# Mutating a minibinder against an Apea-like HEPN domain-containing protein

A phenylalanine exposed on a helix is the most distinctive residue of this site on a bacterial Apea-like HEPN domain-containing protein. Alanines, a leucine and another phenylalanine extend it into a nonpolar patch with a charged rim. The binder is a 68-residue minibinder with three helices.

Target sequence: MPGNDPDVLAAELFKTFARFEYALKAAEFHKGEGAAEANWRRFAESVAASFEVPASEEFAQAIAYMLANPPKKQIVEGGVLGWNASAPQTDLQSDRVLIYVRRVRNNLFHGGKFNGRWFEPQRSAVLLQHSLTILNACLAASPAVSEAYHNEP

Starting binder: SEEEYEKRKEEYEILLEGIKEYLIRVLGMPEDSEKYKRNVAFAKSLLAKYVETGNEELREALERIAND

In silico complex, binder last:
Amino acid sequence: MPGNDPDVLAAELFKTFARFEYALKAAEFHKGEGAAEANWRRFAESVAASFEVPASEEFAQAIAYMLANPPKKQIVEGGVLGWNASAPQTDLQSDRVLIYVRRVRNNLFHGGKFNGRWFEPQRSAVLLQHSLTILNACLAASPAVSEAYHNEP
Amino acid sequence: SEEEYEKRKEEYEILLEGIKEYLIRVLGMPEDSEKYKRNVAFAKSLLAKYVETGNEELREALERIAND
Repeated sequence: MPGNDPDVLAAELFKTFARFEYALKAAEFHKGEGAAEANWRRFAESVAASFEVPASEEFAQAIAYMLANPPKKQIVEGGVLGWNASAPQTDLQSDRVLIYVRRVRNNLFHGGKFNGRWFEPQRSAVLLQHSLTILNACLAASPAVSEAYHNEP
Repeated sequence: SEEEYEKRKEEYEILLEGIKEYLIRVLGMPEDSEKYKRNVAFAKSLLAKYVETGNEELREALERIAND
């Protein structure tokens, strides 16, 4: 079964994440006037209870995995390129986990790391799958975002 | 085969244009934005992987984006 291919999972996350971010802005989770930007913190607040009491075992497992195996952030420190796995500065578990999902997606865009090659394909596939699981659970938890994600009534 | 590889290179261009249109017209990304440029660069990397490997599941996933 080809569902574990990190290239395929990356394409799926690309589509899901791009559509999800649009849906945040189209619903109410934008940063107001000007350039249309998603307000991930406000969204995280709106689904915080769902992260504390996940409705499915798959969602619970995805949250636990991200918290235990946080994706690293590429940084520049002392003029040298490196990686930082420190926890995000947030008091909210939903926000922390959604920051990790954004890290997974942003790491796909860093050419040096994904120059057509996966250093750890199994770990990448797991992070990608859990990211998809989390975003889909968030759609289930938010009727307004889900409606915008799946179009009109 | 060499013919299949050349066909996938042609598919690359068709799919890339469809993905660009999706990003601009459906998702509202300005063409001069860093977000658009990053998304296009990422799409190109996956399309290149399809051309190189012939992975049909990957092509199907990318085609769903291009035709959305």

All structures and outcomes here are computed rather than measured, with each mutation's effect inferred from how a structure prediction model rates the interface.

That central phenylalanine is the target's Phe14, met at the start by binder Ile19, Asn39, Phe42 and Ile65. Each step mutates the running best, initially the starting binder, and is compared with it. Mutations carry forward only when the variant ranks better.

## Step 1: Leu23 to Tyr and Phe42 to Leu

With Leu23 to Tyr and Phe42 to Leu, the variant ranks far worse, and the model cannot place it reliably. Binder Phe42, on helix 2, had rested against target Ala10, Phe14, Leu108 and Phe109, while Leu23 only grazed Phe14. Leucine may underfill that nonpolar patch, or tyrosine may crowd its edge.

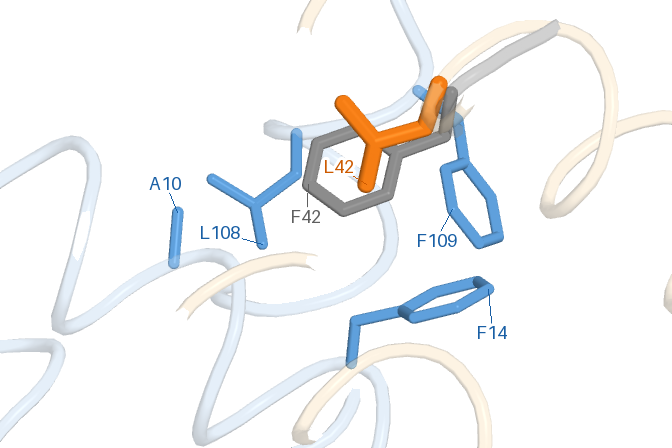
Phe42 to Leu, overlaid on the earlier pose, with the old side chain gray, the new one orange and target Ala10, Phe14, Leu108 and Phe109 blue. Dashes in these pictures mark polar contacts in a single prediction; only those that persist from model to model count as bonds in the text.

## Step 2: Ile19 to His and Asn39 to Phe

Ile19 to His with Asn39 to Phe underperforms badly in silico. Both binder positions still meet target Phe14, and the new phenylalanine also reaches target Ala18 and Phe109. These contacts do not explain the drop, though a polar histidine may be a poor neighbor for Phe14.

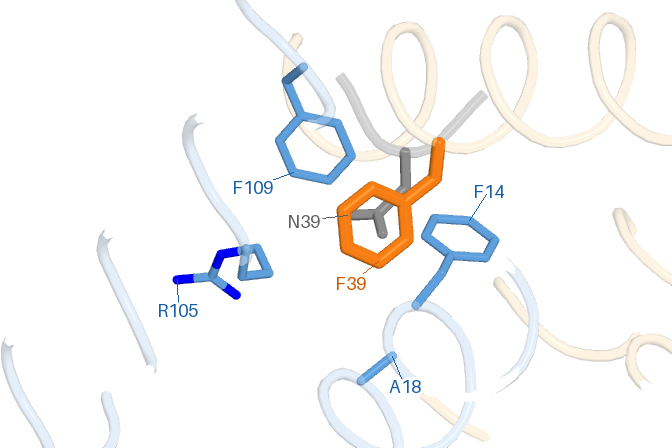
Asn39 to Phe beside target Phe14, Ala18, Arg105 and Phe109.

## Step 3: Leu62 to Ala and Arg64 to Gln

Combining Leu62 to Ala and Arg64 to Gln ranks far worse and leaves the binder's placement uncertain. These helix 3 residues had only brushed target Ala11 and Lys15, respectively. The cost may be indirect, since shortening a leucine can loosen the binder's own core.

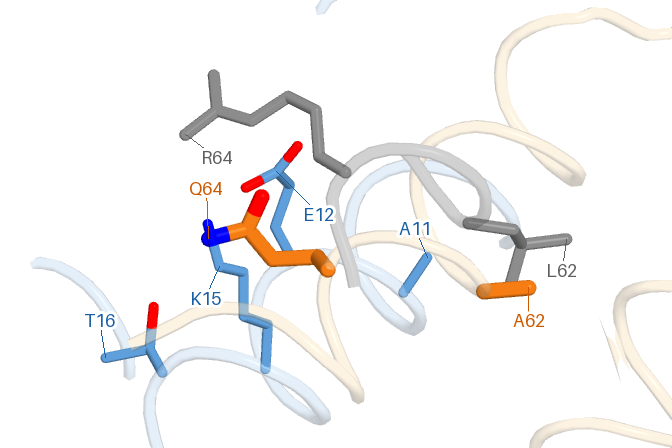
Arg64 to Gln and Leu62 to Ala, overlaid on the earlier pose, near target Ala11, Glu12, Lys15 and Thr16.

## Step 4: Arg38 to Glu

Arg38 to Glu leaves the ranking essentially unchanged. Either side chain lies against target Phe109 from helix 2. Tolerance of a reversed charge suggests that this contact relies on the carbon stem the two share.

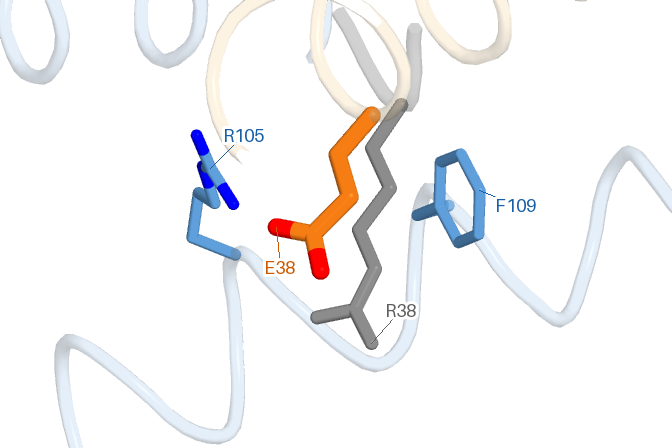
Arg38 to Glu near target Arg105 and Phe109.

## Step 5: Asn39 to Val

The Asn39 to Val variant ranks about level with the running best. Valine keeps the contact with target Phe14 and adds Phe109, but on helix 1, binder Ile19 leaves Phe14 and Leu27 leaves target Arg19 and Tyr22. Gains and losses may cancel.

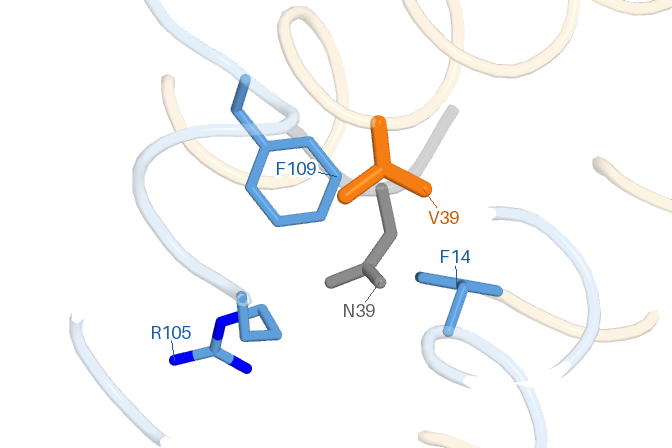
Asn39 to Val among target Phe14, Arg105 and Phe109.

## Step 6: Ile19 to Leu

Ile19 to Leu ranks worse. Isoleucine sat against target Phe14, whereas leucine finds no consistent partner, so the position of the side chain's branch seems to matter. Binder Asp68 gains a salt bridge to target Arg19, which evidently does not compensate.

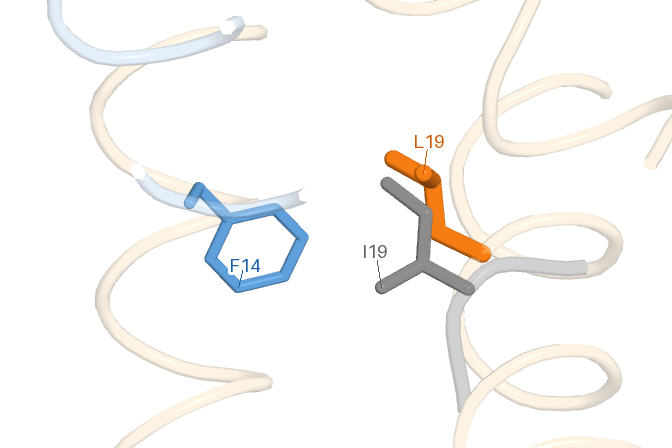
Ile19 to Leu next to target Phe14.

## Step 7: Lys35 to Thr and Asn39 to Gln

Together, Lys35 to Thr and Asn39 to Gln underperform in silico. Binder Lys35, on helix 2, formed a salt bridge with target Glu21, despite the like charge of target Lys25 nearby. The short threonine holds neither, while Gln39 keeps target Phe14 and adds Phe109. The lost bridge is a plausible cause, though the pair cannot establish that.

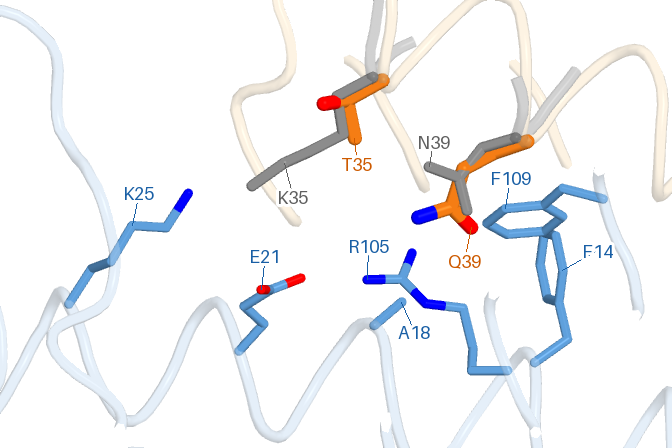
Asn39 to Gln and Lys35 to Thr with target Phe14, Glu21, Lys25 and Phe109.

## Step 8: Ala61 to His

After Ala61 to His, the design ranks worse. The alanine on helix 3 lay just within reach of target Ala11 and Glu12, and histidine presses against Val8 and Glu12. Its ring may be too bulky where the helices approach closely.

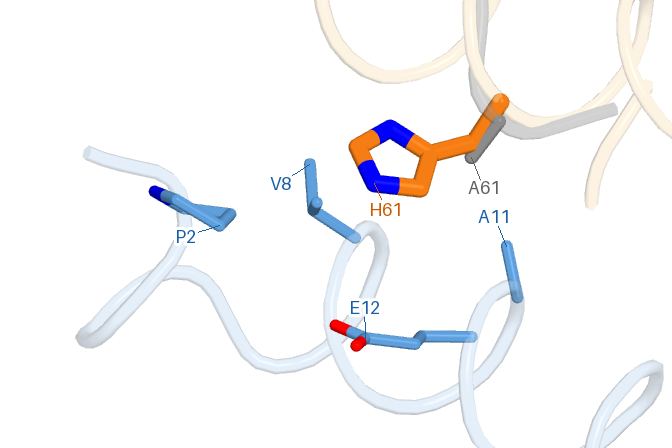
Ala61 to His facing target Val8, Ala11 and Glu12.

## Step 9: Arg38 to Glu and Ala43 to Phe

Arg38 to Glu plus Ala43 to Phe makes no real difference to the ranking. Glu38 only skims target Phe109, while Phe43 firms up the alanine's faint contact with target Phe14. Binder Tyr22, Leu23 and Leu27 also settle against Phe14 as Ile19 leaves it. Surrounding that ring more fully brings no net gain here.

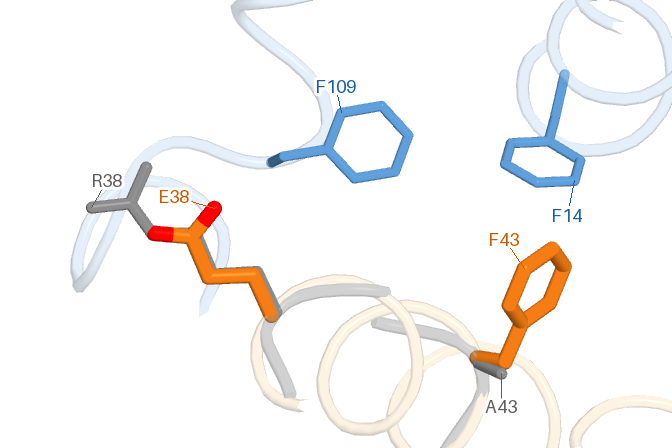
Arg38 to Glu and Ala43 to Phe, with the old binder overlaid on the new pose, by target Phe14 and Phe109.

## Step 10: Tyr22 to Phe and Glu57 to Lys

Tyr22 to Phe with Glu57 to Lys outperforms the starting binder in silico and becomes the running best. Binder position 22, on helix 1, had lightly touched target Arg19 and now skims Lys15 too. On helix 3, Glu57 lay against target Pro2 and Val8, whereas lysine only grazes Val8. Binder Asp68 gains a salt bridge to target Arg19.

Lysine may better suit the acidic start of the target chain, or losing the tyrosine hydroxyl may help. Neither mutation can be credited alone.

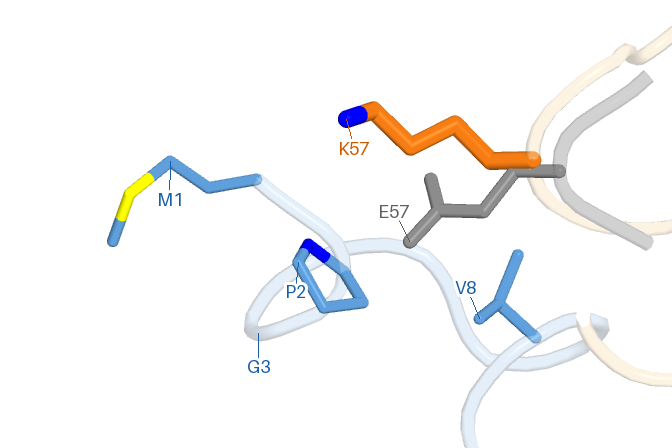
Glu57 to Lys near target Met1, Pro2, Gly3 and Val8.

## Step 11: Arg38 to Trp and Leu58 to Trp

The variant with Arg38 to Trp and Leu58 to Trp ranks far worse, with no dependable modelled complex. Binder Arg38 had leaned on target Phe109, and Leu58, on helix 3, on target Asp7 and Val8. Either tryptophan could be too large for its space.

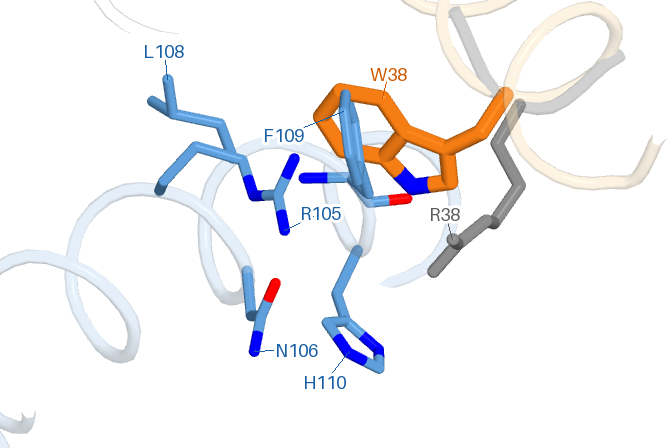
Arg38 to Trp, overlaid on the earlier pose, near target Arg105, Leu108, Phe109 and His110.

## Step 12: Phe42 to Ile and Leu58 to Ser

Phe42 to Ile and Leu58 to Ser together underperform severely in silico, and the model settles on no clear arrangement. The pair removes the ring lying against target Phe14, Leu108 and Phe109 along with the leucine covering target Asp7 and Val8. Lost nonpolar surface at either position could account for this.

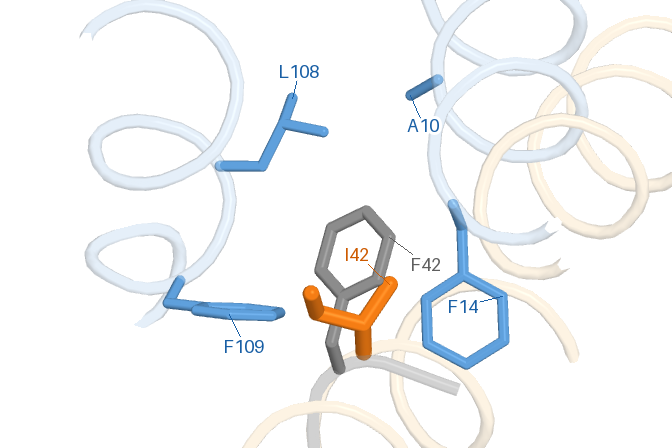
Phe42 to Ile, overlaid on the earlier pose, among target Ala10, Phe14, Leu108 and Phe109.

## Step 13: Leu58 to Phe

On its own, Leu58 to Phe ranks far worse, again without a trustworthy placement. Phenylalanine is also nonpolar, so the space by target Asp7 and Val8 probably requires leucine's size and shape. That reading fits the variants with tryptophan or serine here.

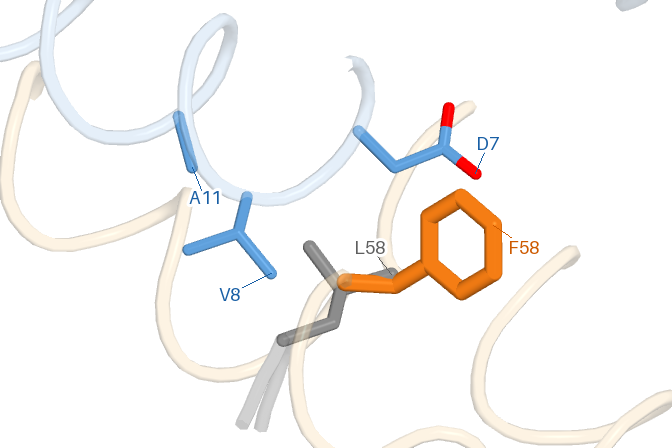
Leu58 to Phe, overlaid on the earlier pose, beside target Asp7, Val8 and Ala11.

## Step 14: Phe22 to Tyr and Lys35 to Met

Reverting Phe22 to Tyr while changing Lys35 to Met ranks worse. The tyrosine grazes only target Arg19, and binder Asp68 loses its contact with target Lys15. Methionine is long but uncharged, so the salt bridge to target Glu21 fades to a faint touch. This echoes step 7, although the reversion could also contribute.

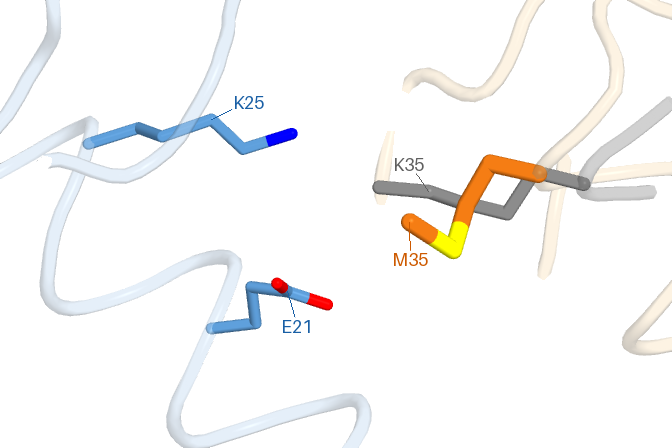
Lys35 to Met opposite target Glu21 and Lys25.

## Step 15: Asn39 to Gln

Asn39 to Gln ranks better and is carried forward in the new running best. Glutamine meets target Phe14 and Phe109, as asparagine did in the previous best. The visible change is on helix 1, where binder Phe22 settles against target Lys15, Ala18 and Arg19, while Ile19 leaves Phe14 and Leu27 leaves target Ala18 and Tyr22.

The longer amide may let the binder seat differently. This result also points toward Lys35 to Thr as the problem in step 7, though the background differed.

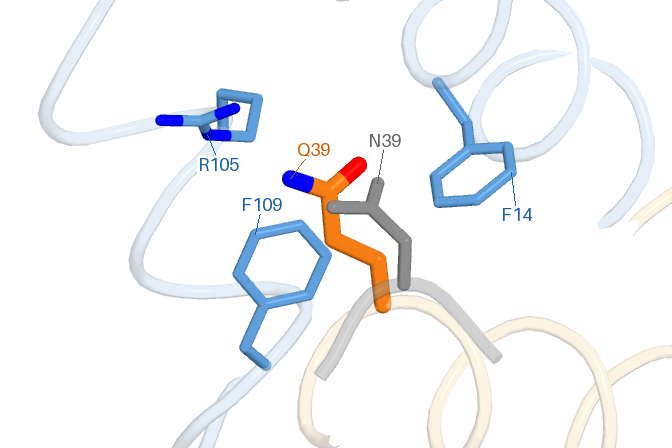
Asn39 to Gln with target Phe14, Arg105 and Phe109.

## Step 16: Ser45 to Ile and Ala61 to Gly

Ser45 to Ile with Ala61 to Gly ranks far below the running best. Serine on helix 2 had brushed target Lys113, and isoleucine now presses on the target loop at Phe114 and Asn115. Gly61 skims target Ala11 and Lys15, where alanine skimmed Val8 and Ala11. Crowding the loop could hurt, as could glycine's tendency to weaken helices.

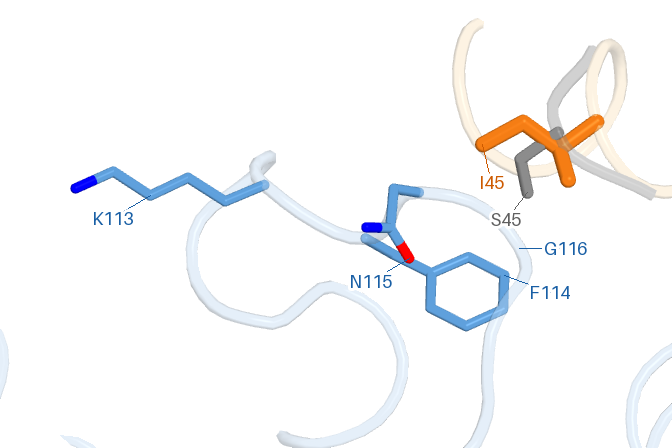
Ser45 to Ile beside target Lys113, Phe114, Asn115 and Gly116.

## Step 17: Lys35 to His and Asn55 to Val

Pairing Lys35 to His with Asn55 to Val underperforms by a wide margin in silico. The salt bridge to target Glu21 becomes a hydrogen bond, and valine in the binder's loop cannot keep asparagine's hydrogen bond to target Asp5. Binder Phe22 also loses its seat on the target. Weaker polar anchoring at both ends of the site is a likely explanation.

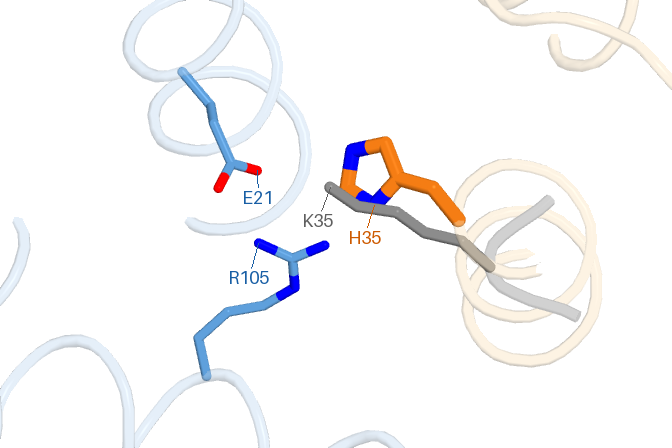
Lys35 to His near target Glu21 and Arg105.

## Step 18: Ala43 to Val and Leu46 to His

With Ala43 to Val and Leu46 to His, the design ranks far worse. Valine makes firmer contact with target Phe14. Binder Leu46, on helix 2, had covered target Asp7 and Ala11, whereas histidine gives up Ala11 and hydrogen-bonds to target Lys113. Since a larger residue at 43 was tolerated in step 9, histidine is the likelier cause.

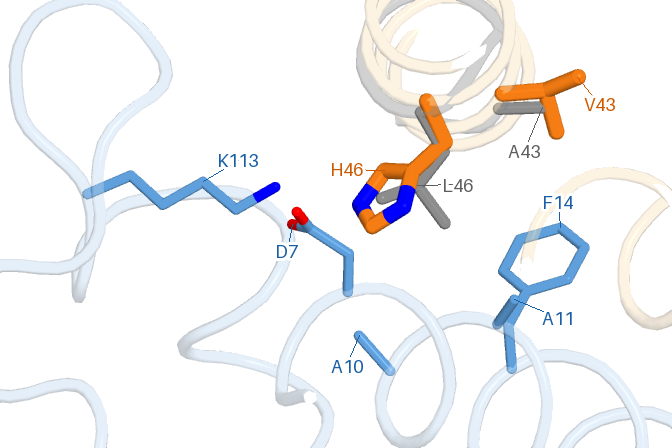
Leu46 to His and Ala43 to Val facing target Asp7, Ala11, Phe14 and Lys113.

## Step 19: Leu46 to Phe

Leu46 to Phe underperforms sharply in silico. The ring leaves target Asp7 for Ala10, Ala11 and Phe14, while binder Phe22 loses target Lys15 and Ala18 and binder Leu23 loses Phe14. As with histidine, a flat ring may fit poorly here and shift the surrounding interface.

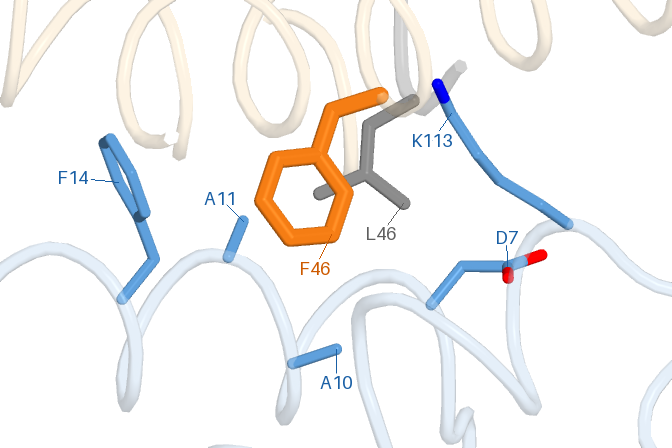
Leu46 to Phe among target Asp7, Ala10, Ala11 and Phe14.

## The resulting design

The overall best comes from step 15 and carries Tyr22 to Phe, Asn39 to Gln and Glu57 to Lys. It ranks far better than the start, and its predicted interface is confident.

Final binder: SEEEYEKRKEEYEILLEGIKEFLIRVLGMPEDSEKYKRQVAFAKSLLAKYVETGNEKLREALERIAND

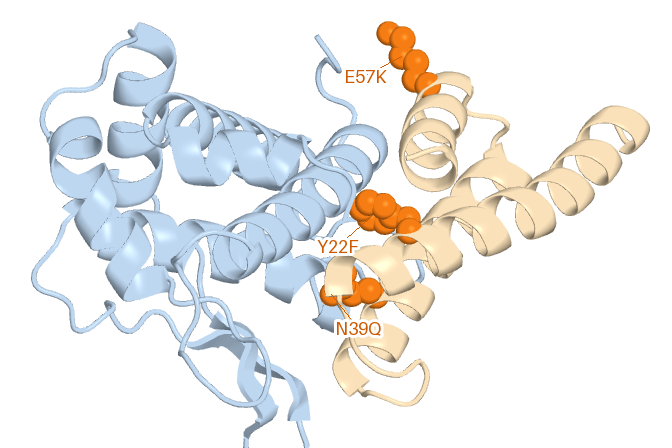
The whole final complex, with the target pale blue, the binder pale orange and side chains that differ from the start as orange spheres.

## What this target wants from a binder

The predictions favor a closely fitted cover over target Phe14, Leu108 and Phe109. Binder Phe42 is central, supported around Phe14 by Leu23, Gln39 and Ile65. Both variants that replace its ring rank far worse, although each carries another mutation. Position 39 does best with glutamine, and position 38 accepts either charge against Phe109.

Along the target's first helix, the predictions favor leucine at binder positions 46 and 58 and a small alanine at 61. Binder Phe22 lies across target Lys15, Ala18 and Arg19, and its modelled benefit is inseparable from that of Lys57.

At the rim, they favor complementary polar partners, with the most support for binder Lys35 opposite target Glu21. The final model also pairs binder Lys49 with target Asp7 and the Gly116 backbone, Asn55 with Asp5, Arg64 with Glu12, Arg25 with Glu152, and Asp68 with Lys15 and Arg19, though none of these is tested alone.

The predictions argue against rings at binder positions 46, 58 and 61, against removing the charge at 35, and against assuming that added contact means a better fit.